User: I'd like to understand the surface this binder covers: a largely helical, arginine-rich face of a winged helix family transcriptional regulator from Streptomyces. The two starting sequences are below.
Target: MIRFPAPPPSPSPPPPGRRGAHRATGGVPALRWPEQADVVEELRLRKVPRLLLVHPGEQPPTTLDPMEDWVRLPVDERELRVRCETLRARAAQRRPAIDTQNVLRFAGRHLPLAAGEAEIARLLIESYGSVVSRHVLAARVWPEDRSGRRNALDVRILRTRRRVAPLGLFIKTVRQRGYLLHADVDEGAV
Starting binder, 64 residues: DEELFKNPEELIIDMDDAVKYADPDEKKQLIKLFEKYYKKFEKSGESSPEQKEKIEELFEELEQ

Computed backbone of the complex, before any changes:
Amino acid sequence: MIRFPAPPPSPSPPPPGRRGAHRATGGVPALRWPEQADVVEELRLRKVPRLLLVHPGEQPPTTLDPMEDWVRLPVDERELRVRCETLRARAAQRRPAIDTQNVLRFAGRHLPLAAGEAEIARLLIESYGSVVSRHVLAARVWPEDRSGRRNALDVRILRTRRRVAPLGLFIKTVRQRGYLLHADVDEGAV
Amino acid sequence: DEELFKNPEELIIDMDDAVKYADPDEKKQLIKLFEKYYKKFEKSGESSPEQKEKIEELFEELEQ
Repeated sequence: MIRFPAPPPSPSPPPPGRRGAHRATGGVPALRWPEQADVVEELRLRKVPRLLLVHPGEQPPTTLDPMEDWVRLPVDERELRVRCETLRARAAQRRPAIDTQNVLRFAGRHLPLAAGEAEIARLLIESYGSVVSRHVLAARVWPEDRSGRRNALDVRILRTRRRVAPLGLFIKTVRQRGYLLHADVDEGAV
Repeated sequence: DEELFKNPEELIIDMDDAVKYADPDEKKQLIKLFEKYYKKFEKSGESSPEQKEKIEELFEELEQ
């Protein structure tokens, strides 16, 4: 049974093994609930996978966030490992990736993109879930093209939006700010 | 690069995409661009009668 967290830590380090890592959590933050609610909120904003360790008698939070799970203390190492592995797997599948061959991957699917589409997608993936301004997009894609940038960007966004839609990815226009890439996860309705 | 559509077929493909995927504000912006290129292709004689009919149908859909 592994208890989290108890400073000061034991002075008896394991002889071989992982330095500075908790084997059962695999690097997933495990946070006491509700004592570390401020840290939990920070991790929620950053979309970092996290496991909440709920004290006996405390009410666990209600969440639909797939990056968050909870267990009631005390918890054994096997259960902790499985839940953290599941959180890591979810995190890895919730972010699109694009390789040097312009192949977009998301949710177990893949799709090749044309070079112009791939340039837009790559930049939006780098800032996944956050707004990228039109100026930043145009400057990265056409660093020396000044005359057709507005119309060329509009067409390229349209083409990219079409291509990524079958994967469940959406390019959202944020009026007067730019664009972001997200997955259509409706937390408020079904 | 100023040549966004090399021929009427490329225009049709992107017009069809705009009908399906663009939001209303984006459609308004794109209609002006599509009209500019359609007139260009009409002047040069590049649009076939079938392409002209399809393009006009797509303008009607975009303006809904």
What does the binder do on that surface?

Advisor: Its first two helices, and the loop before them, lie against a target helix that displays R150, N151, D154, L158, R159, R161 and R162. A nearby strand adds T173, and a loop adds R175. Every structure and every verdict on binding here comes from computation, not from an experiment, so whether any of these designs really binds is unknown.

In the starting model, binder acids answer target arginines: D14 pairs with R159, D17 with R162, D25 with R175 and E26 with R161. E26 also hydrogen-bonds to T173. Among the less polar contacts, A18 rests on L158, Y21 lies against R161 and R162, and L33 touches N151. In the leading loop, L4 sits against N151 and A152, while its backbone hydrogen-bonds to R159.

User: Let me start where the first two helices meet. What does the candidate A22F do in that loop?

Advisor: With A22F, predicted binding is weaker, so the working design stays as it was. A22 makes only slight contact with the target's L158 and R161. F22 reaches both more fully and adds D154, so the loss isn't explained by missing contacts. One possibility is that a large ring is simply too bulky for this spot.

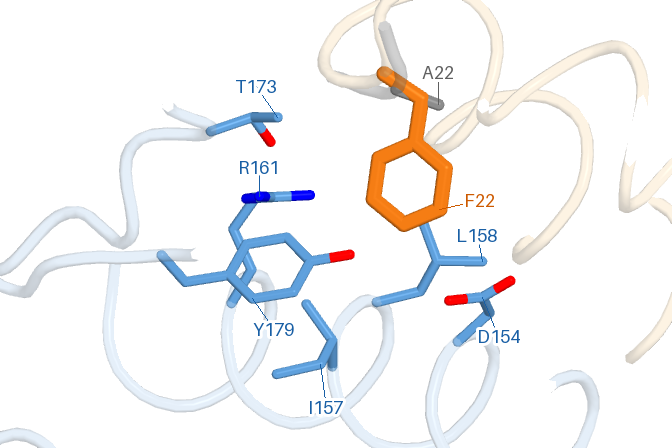
Close-up of A22F, with the old binder laid onto the new pose: old side chain gray, new one orange, and target residues including D154, L158 and R161 blue. The close-ups each come from a single predicted structure, whose polar contacts are dashed; only those that persist from model to model count as bonds in the text.

User: Next is L30M, on the second helix. Does swapping one hydrophobic side chain for another matter?

Advisor: L30M is disfavored by the calculation, and L30 is kept. The leucine only grazes D154 and L158, whereas M30 makes fuller contact with both and also meets V155. Elsewhere, however, A18 loses its contact with L158 and Y21 loses its contact with R161. Those losses may outweigh the local gain, though the model can't separate the two.

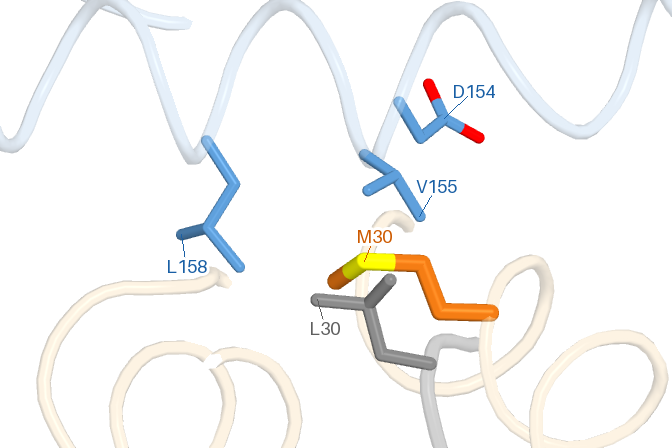
Close-up of L30M beside the target's D154, V155 and L158.

User: What about D17P, on the first helix?

Advisor: D17P is predicted to be severely damaging, a much larger drop than a plain loss, and it is not carried forward. D17 touches L158 and forms a salt bridge with R162. With P17, the model no longer places the binder reliably, so there are no new contacts to read. The likely reason is that proline fits poorly inside a helix, which could disturb more than this one side chain.

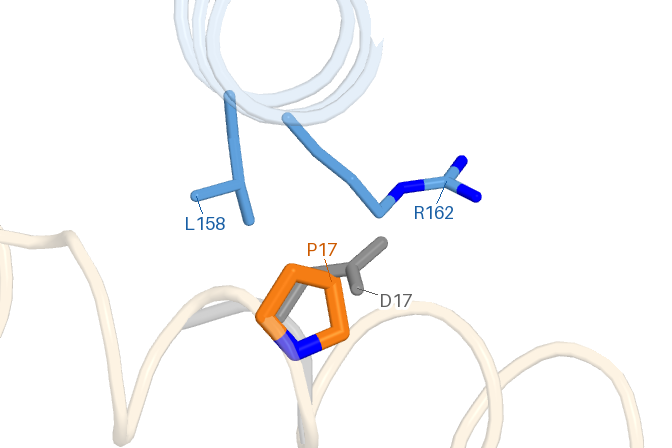
Close-up of D17P, with the variant laid onto the earlier design's pose, near the target's L158 and R162.

User: Back to the second helix, then. How does Q29R fare, given all the arginines on the target?

Advisor: Q29R is predicted to be beneficial, and R29 joins the working design. Q29 has only a faint contact with D154, while R29 forms a salt bridge with it. That opposite-charge pairing may explain the gain, even though R29 also comes near R134, a like charge. D14 picks up a second salt bridge, to R162, in the same model, so the improvement may not be purely local.

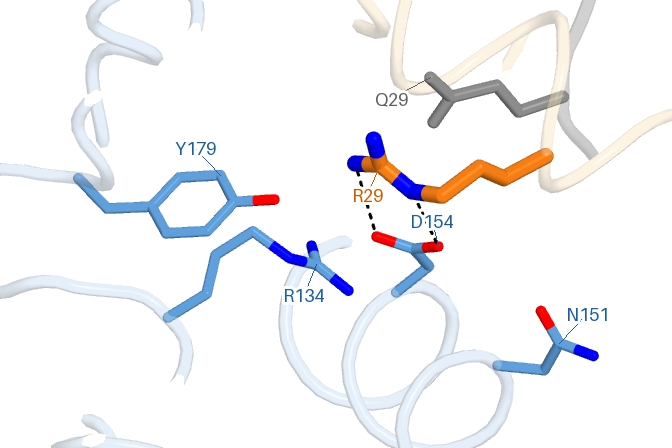
Close-up of Q29R, with the target's R134, N151, D154 and Y179.

User: With R29 in place, what does D14N do on the first helix?

Advisor: The D14N substitution is computed to be unfavorable, and D14 remains. The aspartate forms salt bridges with R159 and R162; N14 keeps only a hydrogen bond to R159. Asparagine is similar in size but uncharged, so the lost negative charge is the probable cause. D23 also drops its contact with T173.

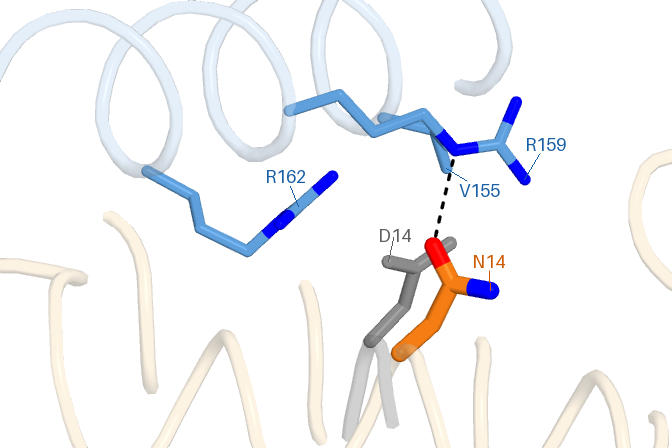
Close-up of D14N, with the target's V155, R159 and R162.

User: Would a longer side chain do better there? Consider D14Q.

Advisor: Predicted binding is weaker with D14Q too, and the working design is unchanged. Q14 still touches R159 and hydrogen-bonds to it, but both salt bridges are gone. Glutamine's extra length doesn't replace the charge, which fits the result for asparagine: beside two arginines, a neutral amide seems a poor substitute for an acid.

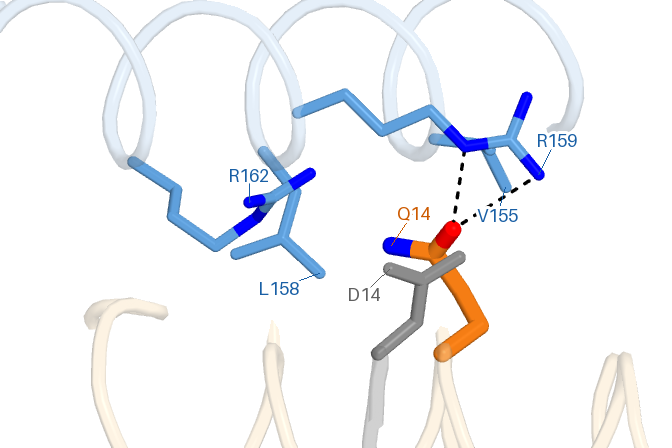
Close-up of D14Q, with the target's V155, L158, R159 and R162.

User: Does the same hold for the acid at the start of the second helix? The candidate is D25F.

Advisor: D25F is predicted to be neutral, about level with the working design, and it is not adopted. D25 forms a salt bridge with R175, and F25 lies against that same arginine instead. An aromatic ring can rest well on an arginine side chain, which may make up for the lost charge pair.

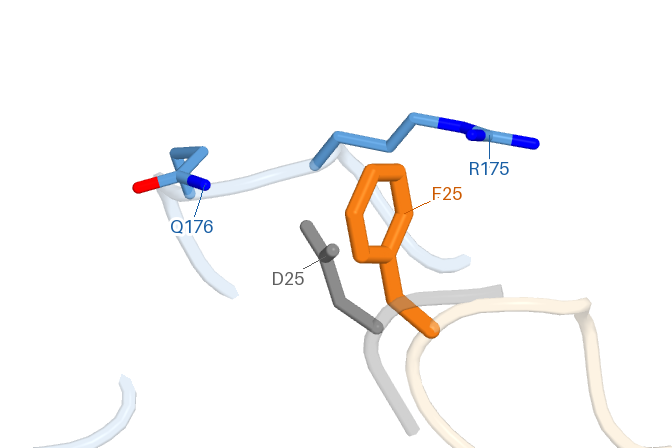
Close-up of D25F, with the target's R175 and Q176.

User: Position 17 again, now as D17A in the working design with R29. What is the prediction?

Advisor: D17A is predicted to be advantageous, and A17 is carried forward. That is surprising from the contacts, because D17's salt bridge with R162 disappears and D14 loses its own link to R162. A17 does still touch L158 and R162. Elsewhere, Y21 gains contact with R162 and A165, and L4 with N151, which may help, but the contacts don't settle the matter. Alanine suits a helix, so this result is compatible with proline's failure coming from its effect on the helix rather than from the missing acid.

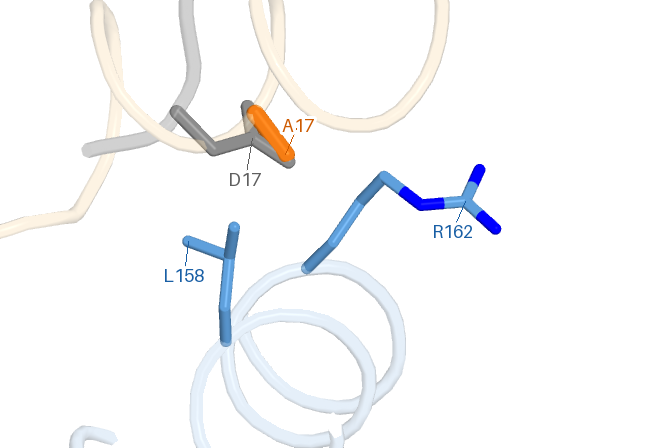
Close-up of D17A, with the target's L158 and R162.

User: With A17 and R29 both in place, what does R29W do?

Advisor: R29W is disfavored by the calculation, so R29 stays. The arginine pairs with D154 and lies against R150, despite the like charges of R150 and R134 nearby. W29 touches N151 and D154 but cannot form a salt bridge. Losing that charge pair is a reasonable explanation, and it matches the earlier gain from glutamine to arginine.

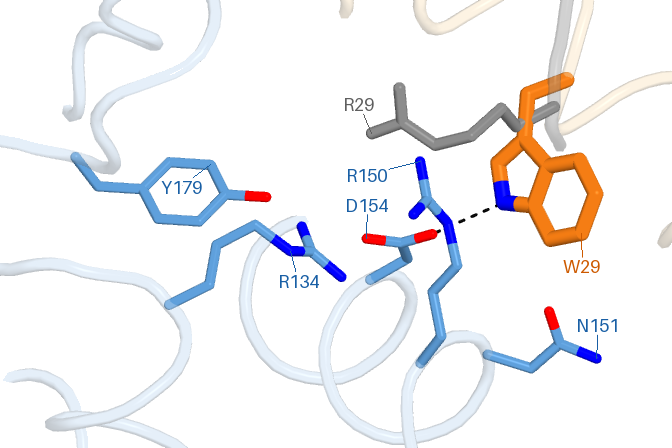
Close-up of R29W, with the target's R134, R150, N151, D154 and Y179.

User: How does Y21Q, near the end of the first helix, compare?

Advisor: Y21Q is predicted to be deleterious, and the tyrosine is kept. Y21 spreads across R161, R162 and A165; Q21 retains only R161. The model does gain a D14 salt bridge with R162 and an E26 hydrogen bond to Y179, yet the candidate still ranks lower. The smaller, non-aromatic side chain probably gives up too much contact.

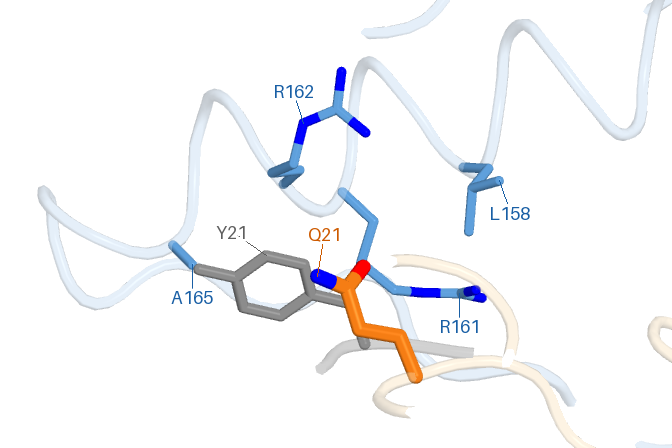
Close-up of Y21Q, with the target's L158, R161, R162 and A165.

User: Suppose position 30 loses its side chain altogether, with L30G. What then?

Advisor: L30G is predicted to be tolerated, with little change either way, so L30 stays in the working design. The leucine has only a light touch on D154 and L158, and G30 has no lasting contact with the target. Since so little was there to lose, a neutral result is plausible, although glycine often makes a helix more flexible.

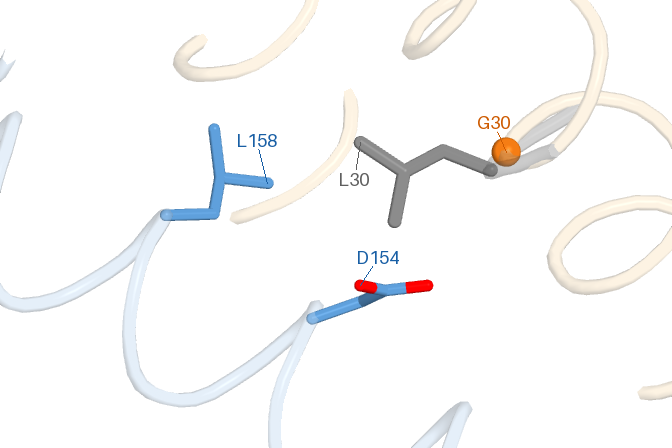
Close-up of L30G, with the target's D154 and L158.

User: And A18M, on the first helix?

Advisor: Predicted binding is weaker with A18M, and A18 is retained. Both side chains touch L158, and L30 even gains contact with D154. The listed contacts therefore don't explain the loss. Methionine's greater bulk may fit less well here, but that is only a guess.

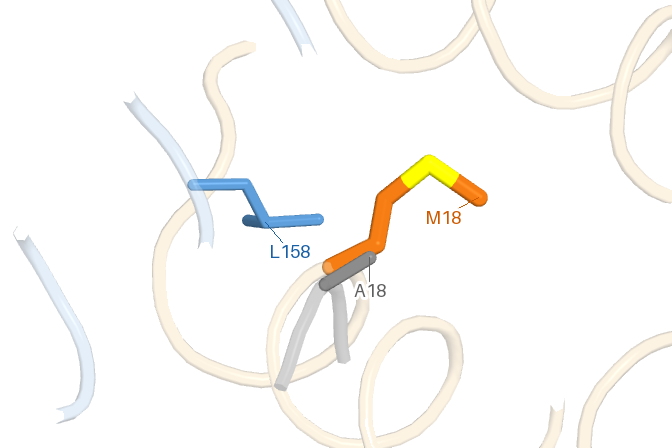
Close-up of A18M beside the target's L158.

User: Position 30 once more, this time as L30F. Where does it land?

Advisor: The calculation favors L30F, and F30 enters the working design. In place of leucine's light touch, the ring sits against D154, V155 and L158. R29 also moves away from the like charge of R134. The broad aromatic surface may be what helps, but M30 reached the same three residues in an earlier background and ranked worse, so contact alone is not the whole story.

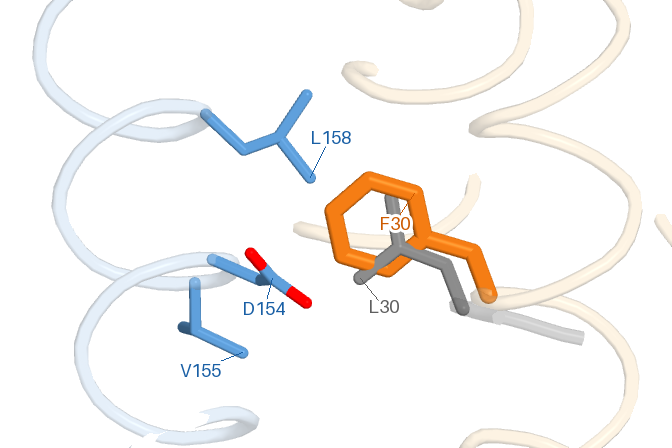
Close-up of L30F, with the target's D154, V155 and L158.

User: What does N7T do, in the loop before the first helix?

Advisor: N7T makes no real difference in the prediction, and N7 is kept. Neither N7 nor T7 has a steady contact with the target. Exchanging one small polar residue for another away from the interface would be expected to matter little.

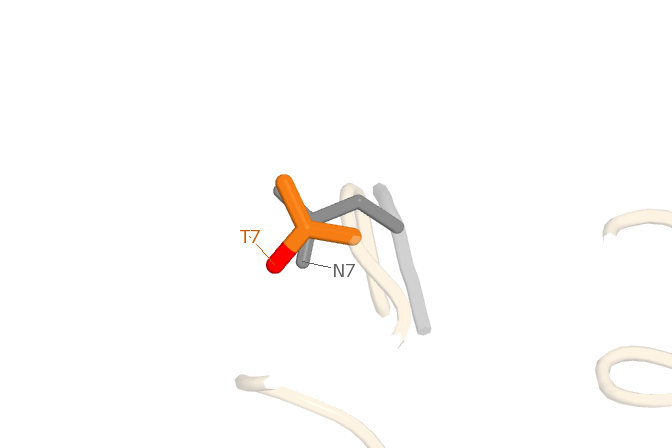
Close-up of N7T, where no target residue is close enough to be drawn.

User: Now that F30 is present, what about reversing the charge at position 29, with R29E?

Advisor: R29E is computed to be neutral, and R29 remains. In this background R29 no longer shows its salt bridge with D154; it merely sits near R150, a like charge. E29 has no steady contact at all. With no favorable pairing left to lose, the small effect makes sense, and it suggests that arginine's value here depends on reaching D154.

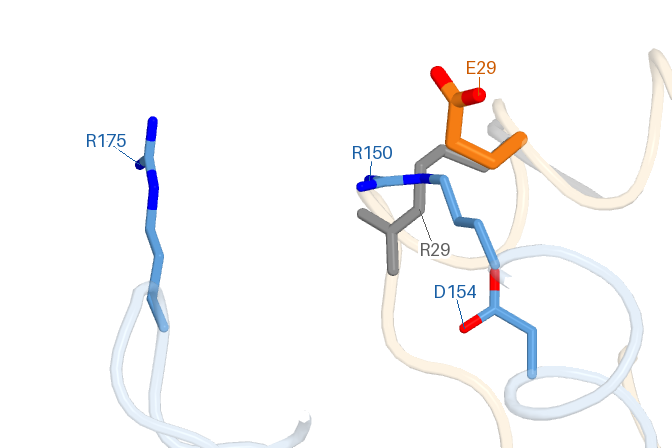
Close-up of R29E, with the target's R150, D154 and R175.

User: Which design comes out on top, and what should I take from it?

Advisor: The best is the working design carrying D17A, Q29R and L30F, which is predicted to be far better than the start.
Final binder: DEELFKNPEELIIDMDAAVKYADPDEKKRFIKLFEKYYKKFEKSGESSPEQKEKIEELFEELEQ

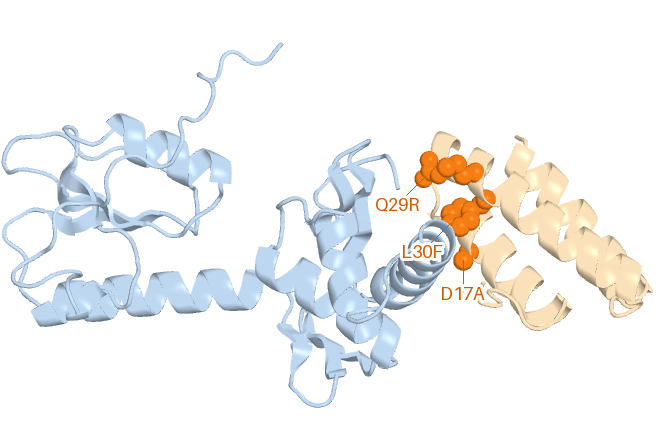
The whole final complex, target pale blue and binder pale orange, with the side chains that differ from the start, at D17A, Q29R and L30F, as orange spheres.

The predictions favor a binder that meets this arginine-rich face with a few well-placed acids and a fitted nonpolar surface. Position 14 wants a negative charge facing R159, since both neutral amides rank lower. E26 makes a similar pairing with R161, but no substitution tests it. Not every acid is needed: alanine is preferred to aspartate at 17, and phenylalanine matches aspartate at 25.

Position 21 wants tyrosine's broad aromatic surface over R161, R162 and A165, at least in preference to glutamine. Position 30 favors phenylalanine against D154, V155 and L158; methionine ranks below leucine there, and glycine about equals it. Positions 18 and 22 favor alanine over the larger side chains tried. L4 and L33 also touch the target, but remain untested.

Position 29 depends on its surroundings. Arginine helps when it can pair with D154, tryptophan is disfavored, and glutamate is about as good once that pairing is absent. Above all, avoid proline at 17, avoid removing the charge at 14, and don't assume that more contact means stronger predicted binding.